Interviewer: The target is a Paracoccaceae protein of the polyketide cyclase / dehydrase and lipid transport family.

Target sequence: MKFSAKQDIEAPLDFVWQEVIDFDHFERMAVRRGAEVERIDHQKRPGAGMGWRLRFAYKGKPRKVLLRISELSPPNALDLDLDSPSVAGGVRLELLSLAPKRTRVLLVAETRPKTIAARLLIQSLRLVKGRTQRKLDGQMGKFAKMIEERWRESAG

Starting minibinder: SLEELLKFLDKKFEEFDRLENEFGDDPSFMVRVFVTFAGLEIFVDDFVDFLEKEAESSGDDEEEEEE

A model of the two together, with the target as the first chain:
């Protein structure tokens, strides 16, 4: 199942990119929220192959998720591979400079079932694909608004 | 039934919104990707329970409806 979204952000490309690739922040937030975070690579610099295995408890059950960078092309593109016991997926984020202080974000997300239950659920989500798309669009809007606020604060 | 499936999906979208709020609207792209994908895995796990309940109902009718 594949989704795409587009969002314009009133901030320079390089500023938006730095917010996207703040992997140290990601690691700290995951640990703060009680997840065990394990790097699956030994890379000192961000790039393809860099990844995280996250383990956490939810509703009394252990859960695990794997995220891996499959491609990193600064300052324009980030591809992620996602894996869990029931689902695999991919996310591609691209940035385009529309103007010195205006950036377009393009997102493509895909999910692939690994189990029969996951396949049936993903097929069932097609019945409400519009609701799912609106949620994705809303998340992109929140991301954009927050970056725009941070840019305004930093630029004075 | 279709109605029960739609109720299940509605309930899970609401639960997913609550899961997102636990991260306090963090703007980090990676955090949002993690929460969304983790939520989907949890969603599948709950769907297994839904499917088991539907299989049990095939031999035993439910008569009550709860909010």
């Amino acid at each position: 199942m594949k989704f795409s979204a587009k969002q314009d952000i009133e901030a320079p490309l390089d500023f938006v990119w730095q917010e996207v690739i703040d992997f140290d922040h990601f690691e700290r937030m995951a640990v703060r929220r009680g997840a065990e975070v394990e790097r699956i690579d030994h890379q000192k610099r961000p790039g393809a192959g860099m990844g995280w295995r996250l383990r956490f408890a939810y509703k009394g059950k252990p859960r695990k998720v794997l995220l891996r960078i499959s491609e990193l092309s600064p300052p324009n593109a980030l591809d992620l591979d996602l894996d869990s016991p029931s689902v695999a997926g991919g996310v591609r984020l691209e940035l385009l400079s529309l103007a010195p202080k205006r950036t377009r974000v393009l997102l493509v997300a895909e999910t692939r079932p690994k189990t029969i239950a996951a396949r049936l659920l993903i097929q069932s989500l097609r019945l409400v694909k519009g609701r799912t798309q609106r949620k994705l669009d809303g998340q992109m809007g929140k991301f954009a608004k927050m970056i725009e606020e941070r840019w305004r604060e930093s630029a004075g | 039934s279709l109605e029960e499936l739609l109720k299940f999906l509605d309930k899970k979208f609401e639960e997913f919104d609550r899961l997102e709020n636990e991260f306090g609207d963090d703007p980090s792209f990676m955090v949002r990707v993690f929460v969304t994908f983790a939520g989907l895995e949890i969603f599948v796990d709950d769907f297994v329970d839904f499917l088991e309940k539907e299989a049990e109902s095939s031999g035993d009718d439910e008569e009550e409806e709860e909010e």

Designer: All structures and binding effects here are computed predictions, not measurements.

Interviewer: What comes of E22M, in the binder's first helix?

Designer: Glu22 makes a backbone hydrogen bond with target Arg33. The edit is predicted to be beneficial and enters the baseline. Methionine lies against target Tyr58, where a flexible, nonpolar chain probably suits the ring better than a carboxylate.

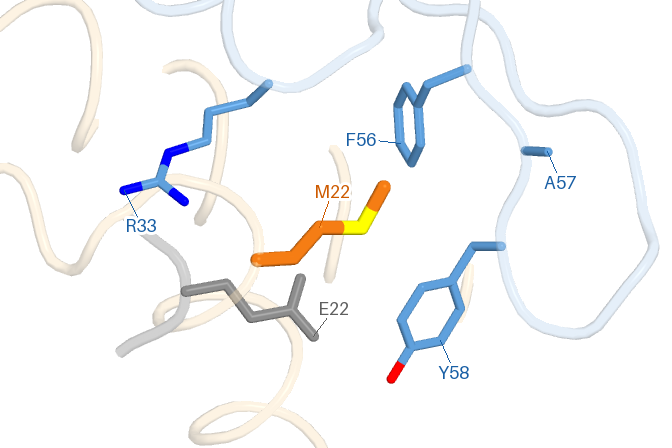
E22M with target Arg33, Phe56, Ala57 and Tyr58; in close-ups the old side chain is gray, the new orange and the target blue. In every panel, a dashed line is a polar contact in that particular model; the text follows the consensus of the predictions, so the two can differ.

Interviewer: And D10S with E67N?

Designer: Asp10, in the first helix, forms a salt bridge with target Arg131; terminal Glu67 has no lasting partner. The pair is predicted to be advantageous, and both are kept. Serine hydrogen-bonds to Arg131, so a charge seems unnecessary there, while Asn67 stays free. Neither edit can be credited alone.

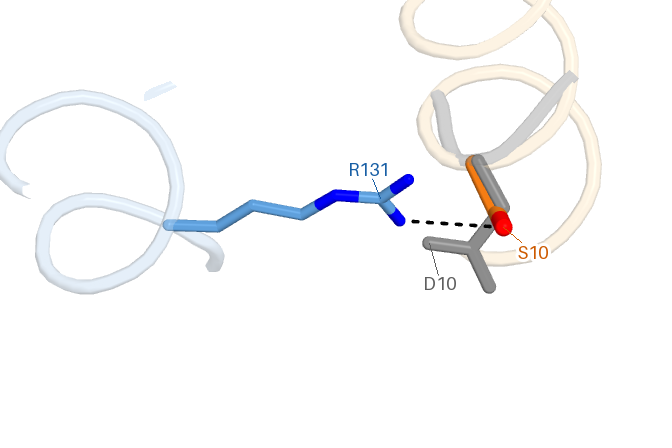
D10S with target Arg131.

Interviewer: What about L51R, in the second helix?

Designer: Leu51 rests on target Ala117. Arginine is predicted to be tolerated, and the baseline stands. It leans on target Leu120 instead, perhaps trading one small nonpolar contact for another through its hydrocarbon stem.

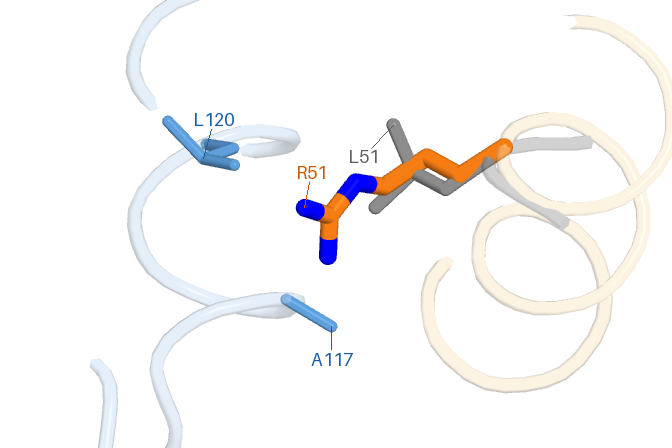
L51R with target Ala117 and Leu120.

Interviewer: How do D26G and D45A fare together?

Designer: Asp26, in the connecting loop, hydrogen-bonds to target His25 and touches Met29. Asp45, in the second helix, pairs with target Lys61 and Arg63. This variant is predicted to be damaging. Glycine makes a backbone hydrogen bond with target Arg150, and alanine only grazes Arg63. Lost salt bridges or a looser loop could be responsible.

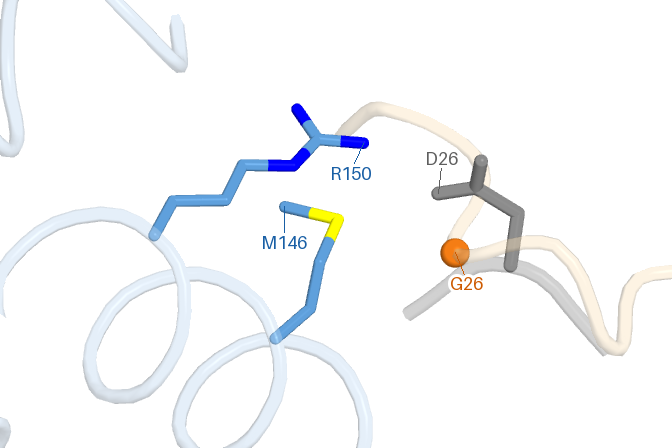
D26G with target Met146 and Arg150, the old binder laid onto the new pose.

Interviewer: Next come F16Y, S28N and D60E.

Designer: First-helix Phe16 lies along target Lys135, loop residue Ser28 brushes target His25, Phe143 and Met146, and Asp60 has no stable contact. Together the edits are predicted to be deleterious. Tyrosine keeps Lys135 and Glu60 stays free, but asparagine presses on His25 and hydrogen-bonds to target Asp22's backbone. Binder Pro27 and Phe29 lose contacts, which hints at a disturbed loop.

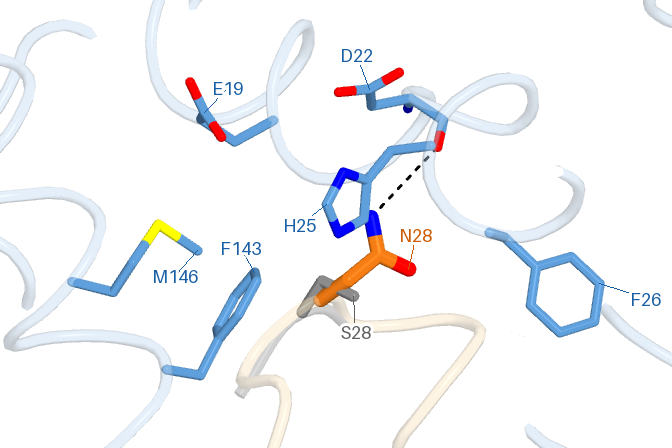
S28N with target Glu19, Asp22, His25, Phe26, Phe143 and Met146.

Interviewer: Suppose we take S28F with L51F?

Designer: These replace the lightly touching loop serine and the leucine on target Ala117. The combination is predicted to be damaging. Phe28 meets target Glu19, Val20, Asp22, His25 and Phe26, while Phe51 reaches target Leu120. Despite the added contact, a ring may be too bulky at 28, though the edits are not separated.

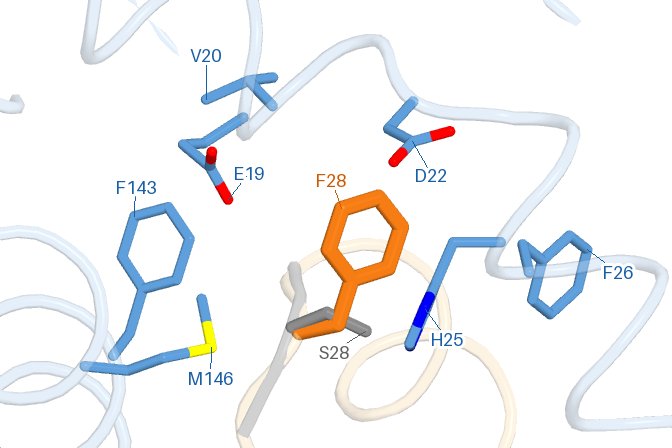
S28F with target Glu19, Val20, Asp22, His25 and Phe26.

Interviewer: What happens with F16Y, V31K and V48K?

Designer: Phe16 sits on target Lys135. In the second helix, Val31 touches target Phe26 and Met29, and Val48 skims target Ala117. The set is predicted to be neutral and is not adopted. Lys31 retains Met29 and Lys48 rests on Ala117. Tyr16 gains a hydrogen bond to target Gln139, but binder Glu20 loses its bonds to Gln139 and Lys135, so the changes may cancel.

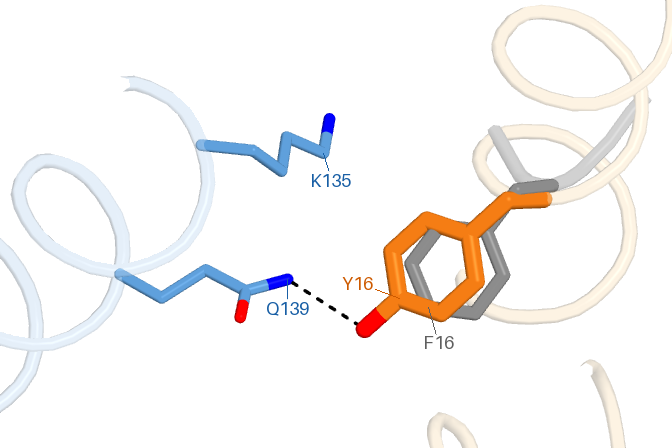
F16Y with target Lys135 and Gln139.

Interviewer: And L19I with F37A?

Designer: First-helix Leu19 contacts target Tyr58, while second-helix Phe37 spans target Val65, Leu82, Asp83, Ser84, Val87 and Ala88. The pair is predicted to be tolerated, leaving the baseline unchanged. Isoleucine keeps Tyr58, and alanine holds only Val65 and Leu82. Binder Glu15 gains a hydrogen bond to Tyr58, but the contacts do not really explain why losing the ring costs so little.

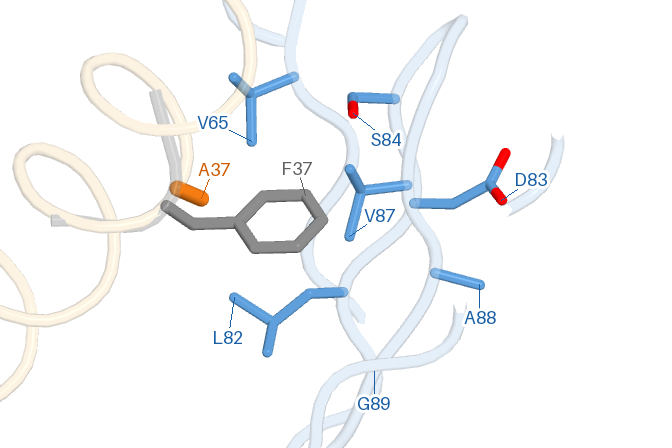
F37A with target Val65, Leu82, Asp83, Ser84, Val87 and Ala88.

Interviewer: What does F23K do on its own?

Designer: Binder Phe23, late in the first helix, sits against target Arg33 and Phe56. Lysine is predicted to be severely deleterious. It finds no lasting partner, and binder Leu19 loses target Tyr58. A ring can nestle against both arginine and phenylalanine, whereas Arg33 probably repels another positive charge.

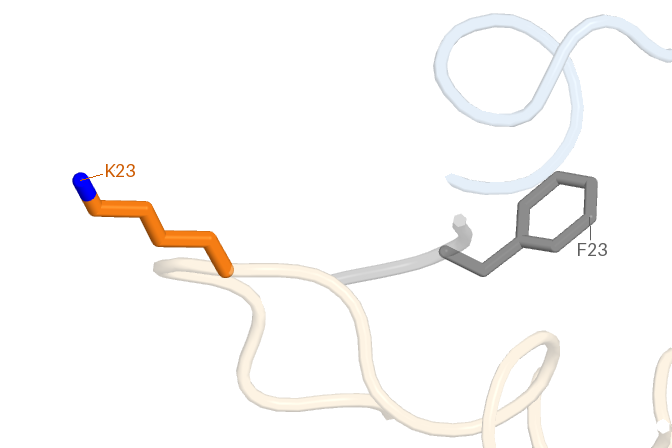
F23K, the old binder laid onto the new pose, with no target residues drawn.

Interviewer: How about E15A with M30A?

Designer: First-helix Glu15 forms a salt bridge with target Lys59. Met30, early in the second helix, reaches target Phe23, Phe26, Trp52 and Leu80. This is predicted to be highly damaging. Ala15 has no steady contact, and Ala30 keeps only the two phenylalanines. An underfilled hydrophobic pocket is a plausible cause, although the missing salt bridge may contribute.

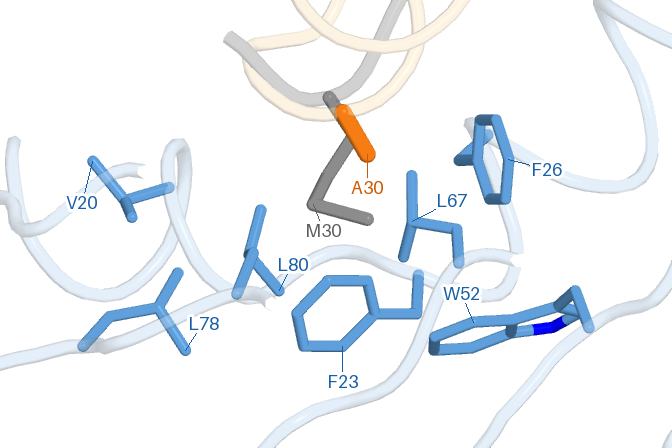
M30A with target Phe23, Phe26, Trp52 and Leu80.

Interviewer: Now take E41R and I42R, neighbors in the second helix.

Designer: Glu41 hydrogen-bonds to target Ser84 and Ser86 and touches Pro85; Ile42 contacts target Phe56, Tyr58 and Arg63. The two arginines are predicted to be strongly deleterious. Arg41 loses the serine bonds and sits near Arg63, while Arg42 keeps only the aromatic partners. Positive charge likely fits poorly on this already basic patch.

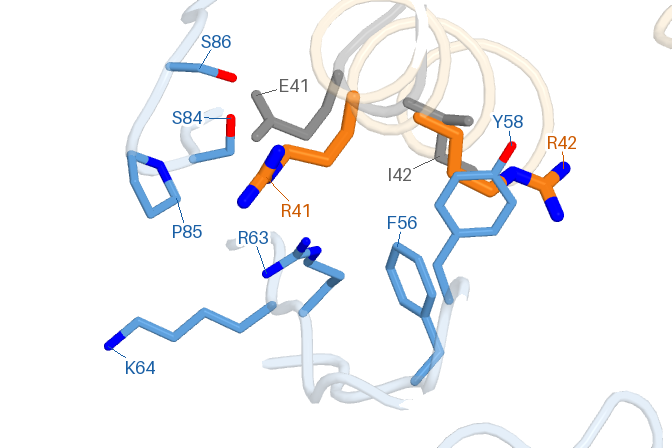
E41R and I42R with target Phe56, Tyr58, Arg63, Ser84, Pro85 and Ser86.

Interviewer: What about S28N by itself?

Designer: Ser28 makes only glancing contact with target His25, Phe143 and Met146. Alone, the edit is predicted to be damaging. Asparagine again bonds to target Asp22's backbone, and binder Pro27 again loses target Lys142. With the phenylalanine variant, this suggests the loop needs a small residue here, even at the price of a hydrogen bond.

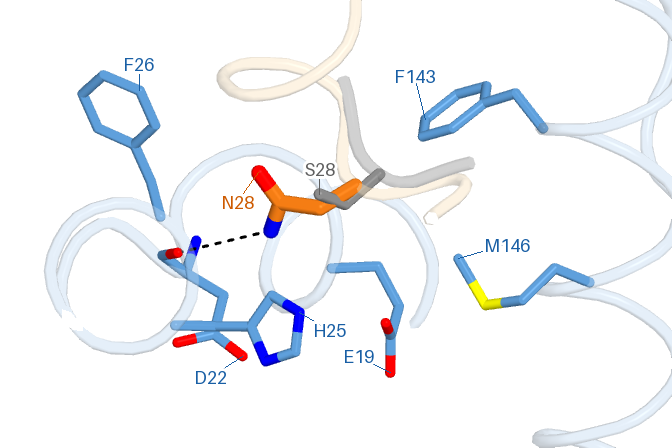
S28N with target Glu19, Asp22, His25, Phe26, Phe143 and Met146.

Interviewer: And L19W, M22D and F47N?

Designer: Leu19 and Met22 share target Tyr58, while second-helix Phe47 covers target Leu120 and Leu121. The trio is predicted to be deleterious, and the binder shifts position. Tryptophan touches target Phe56 and Tyr58, aspartate swaps Tyr58 for a backbone bond with target Arg33, and asparagine keeps just Leu121. Giving up nonpolar contact at 22 and 47 may matter, but the movement blurs the cause.

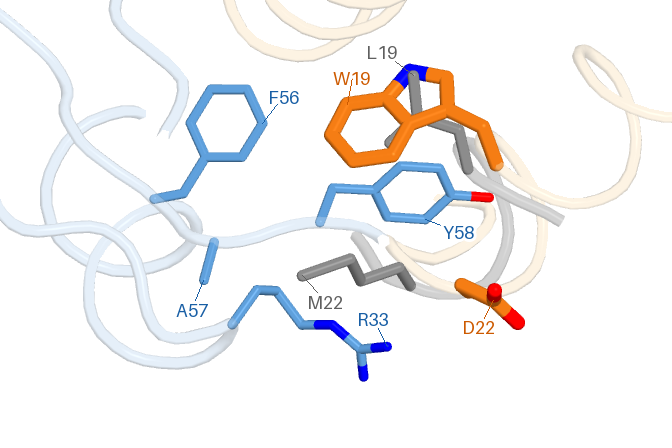
M22D and L19W with target Arg33, Phe56, Ala57 and Tyr58.

Interviewer: Where do M30Y and V44F lead?

Designer: Met30 occupies the pocket by target Trp52, and Val44, further along that helix, fits against target Ser86, Ala117, Ala118 and Leu121. The variant is predicted to be severely damaging. No reliable bound arrangement emerges, so its contacts are unknown. Either ring might overcrowd its site.

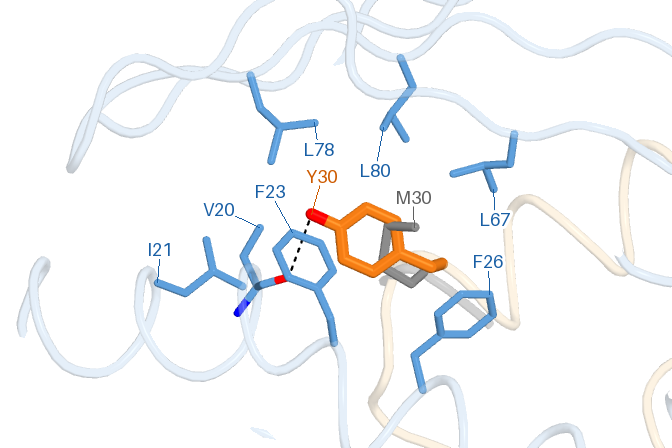
M30Y with target Val20, Phe23, Phe26, Leu67, Leu78 and Leu80.

Interviewer: What is the effect of D17W?

Designer: Asp17, in the first helix, forms a salt bridge with target Lys135. This single edit is predicted to be highly deleterious. Tryptophan still touches the lysine but cannot balance its charge, and binder Phe13 loses target Val128. Both the lost charge pairing and the added bulk probably count.

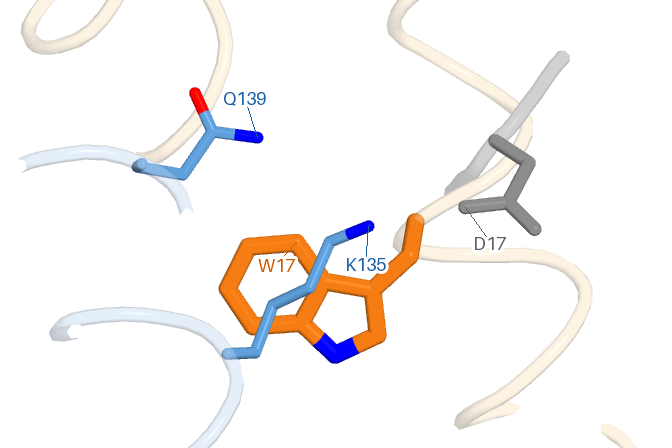
D17W with target Lys135 and Gln139.

Interviewer: How does a variant with N21E, M22V and F34Y do?

Designer: In the first helix, Asn21 grazes target Arg33 and Met22 rests on target Tyr58. Second-helix Phe34 sits among target Phe26, Leu54, Phe56, Val65 and Leu67. The edits are jointly predicted to be damaging. Glu21 has no steady partner, Val22 misses Tyr58, and Tyr34 loses Leu67. Valine may be too short, or the hydroxyl may be unwelcome in such a nonpolar pocket.

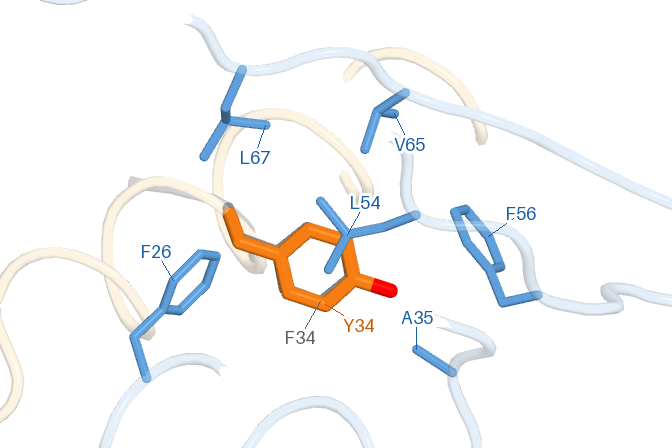
F34Y with target Phe26, Leu54, Phe56, Val65 and Leu67.

Interviewer: What about F16W, V31K and R32N?

Designer: Phe16 touches target Lys135, Val31 target Phe26 and Met29, and its neighbor Arg32 target Gln139. This combination is predicted to be beneficial, and all three join the baseline. Tryptophan spreads across target Thr132, Lys135 and Leu136, while Lys31 keeps Met29 and Asn32 keeps Gln139. The broader ring is a plausible contributor, since V31K also appears in a neutral variant, but nothing separates it from R32N.

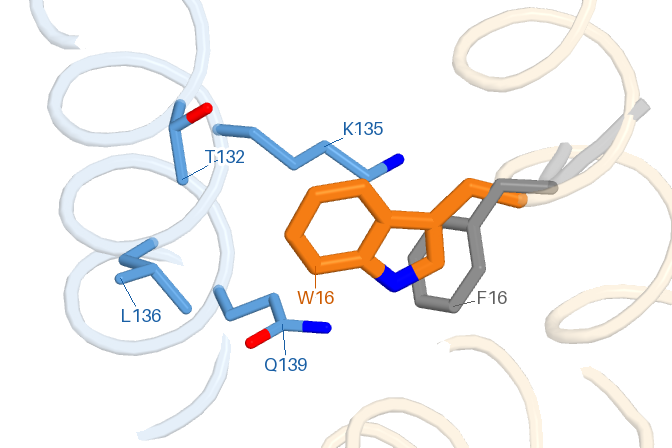
F16W with target Thr132, Lys135, Leu136 and Gln139.

Interviewer: And L40Y with F47Q, both in the second helix?

Designer: Leu40 contacts target Val87 and Thr111, and Phe47 covers target Leu120 and Leu121. Against the updated baseline, the pair is predicted to be strongly damaging. Tyrosine trades Val87 for target Leu125, and glutamine scarcely reaches Leu121. As with asparagine, a polar residue at 47 probably covers the leucines poorly, though Tyr40 may share the blame.

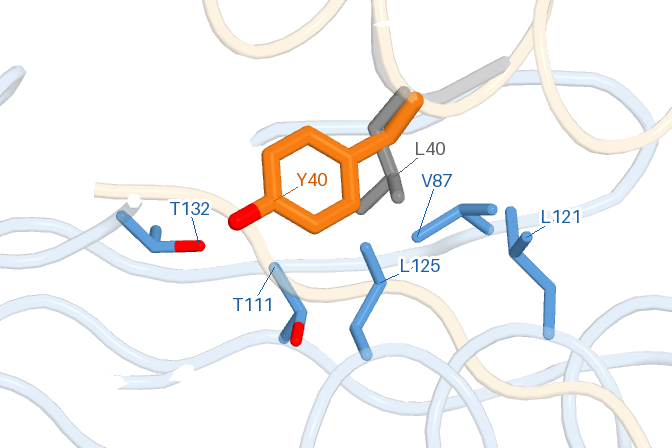
L40Y with target Val87, Thr111, Leu121 and Leu125.

Interviewer: What comes of F29L, F37L and D45E, along that same helix?

Designer: Phe29 contacts target Leu78, Val91, Leu93, Leu107 and Phe143. Phe37 spans the patch around target Leu82, and Asp45 pairs with target Lys61 and Arg63. These edits are predicted to be neutral and are not carried forward. Leu29 retains Leu93 and Phe143, Leu37 loses only target Ala88, and glutamate preserves both salt bridges. Keeping each position's chemical character seems sufficient here.

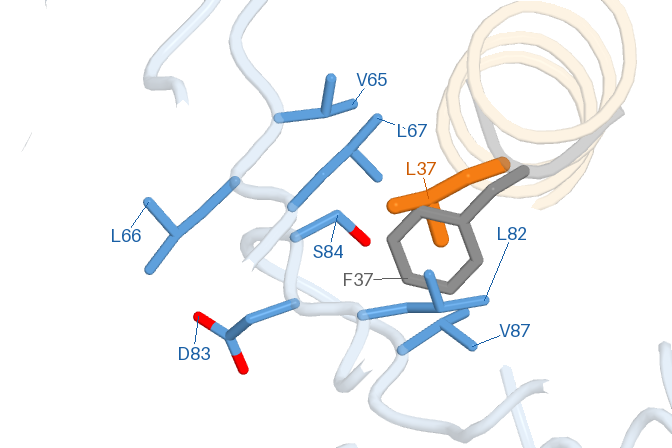
F37L with target Val65, Leu82, Asp83, Ser84 and Val87.

Interviewer: Which design comes out best overall?

Designer: The one carrying D10S, F16W, E22M, V31K, R32N and E67N. It is predicted to be strongly advantageous over the start, with a confidently modelled interface.

Its sequence is: SLEELLKFLSKKFEEWDRLENMFGDDPSFMKNVFVTFAGLEIFVDDFVDFLEKEAESSGDDEEEEEN

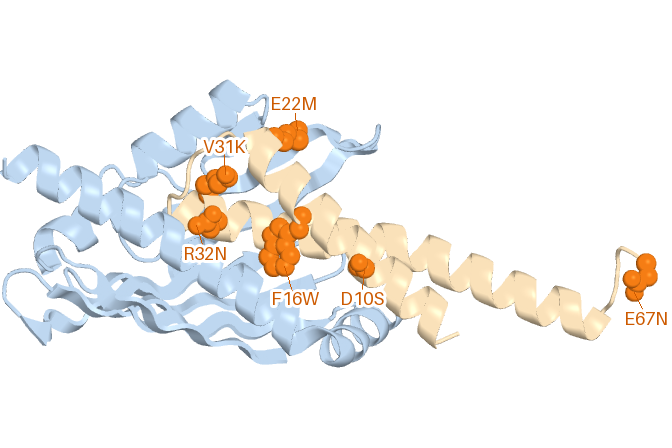
The final complex, with the target pale blue, the binder pale orange and side chains differing from the start as orange spheres.

Interviewer: So what does this target want from a binder?

Designer: The predictions favor a nonpolar second helix, with binder Phe29, Met30 and Phe34 in the target's hydrophobic cavity, and Leu40, Val44 and Phe47 continuing toward the target's Ala117 to Leu121 stretch. On the first helix they favor Phe23 against target Arg33 and Phe56, methionine at 22 beside target Tyr58, and probably tryptophan at 16.

They also favor acidic residues facing the target's basic and polar groups: binder Asp17 at target Lys135, Glu41 at the target serines 84 and 86, and either acid at 45 for target Lys61 and Arg63. Binder positions 37 and 51 appear forgiving.

The clearest things to avoid are lysine at 23, tryptophan at 17 and enlarging Ser28. Evidence from combined edits also argues against arginines at 41 and 42, shrinking Met30, aromatic rings at 30, 40 or 44, and polar residues at 47.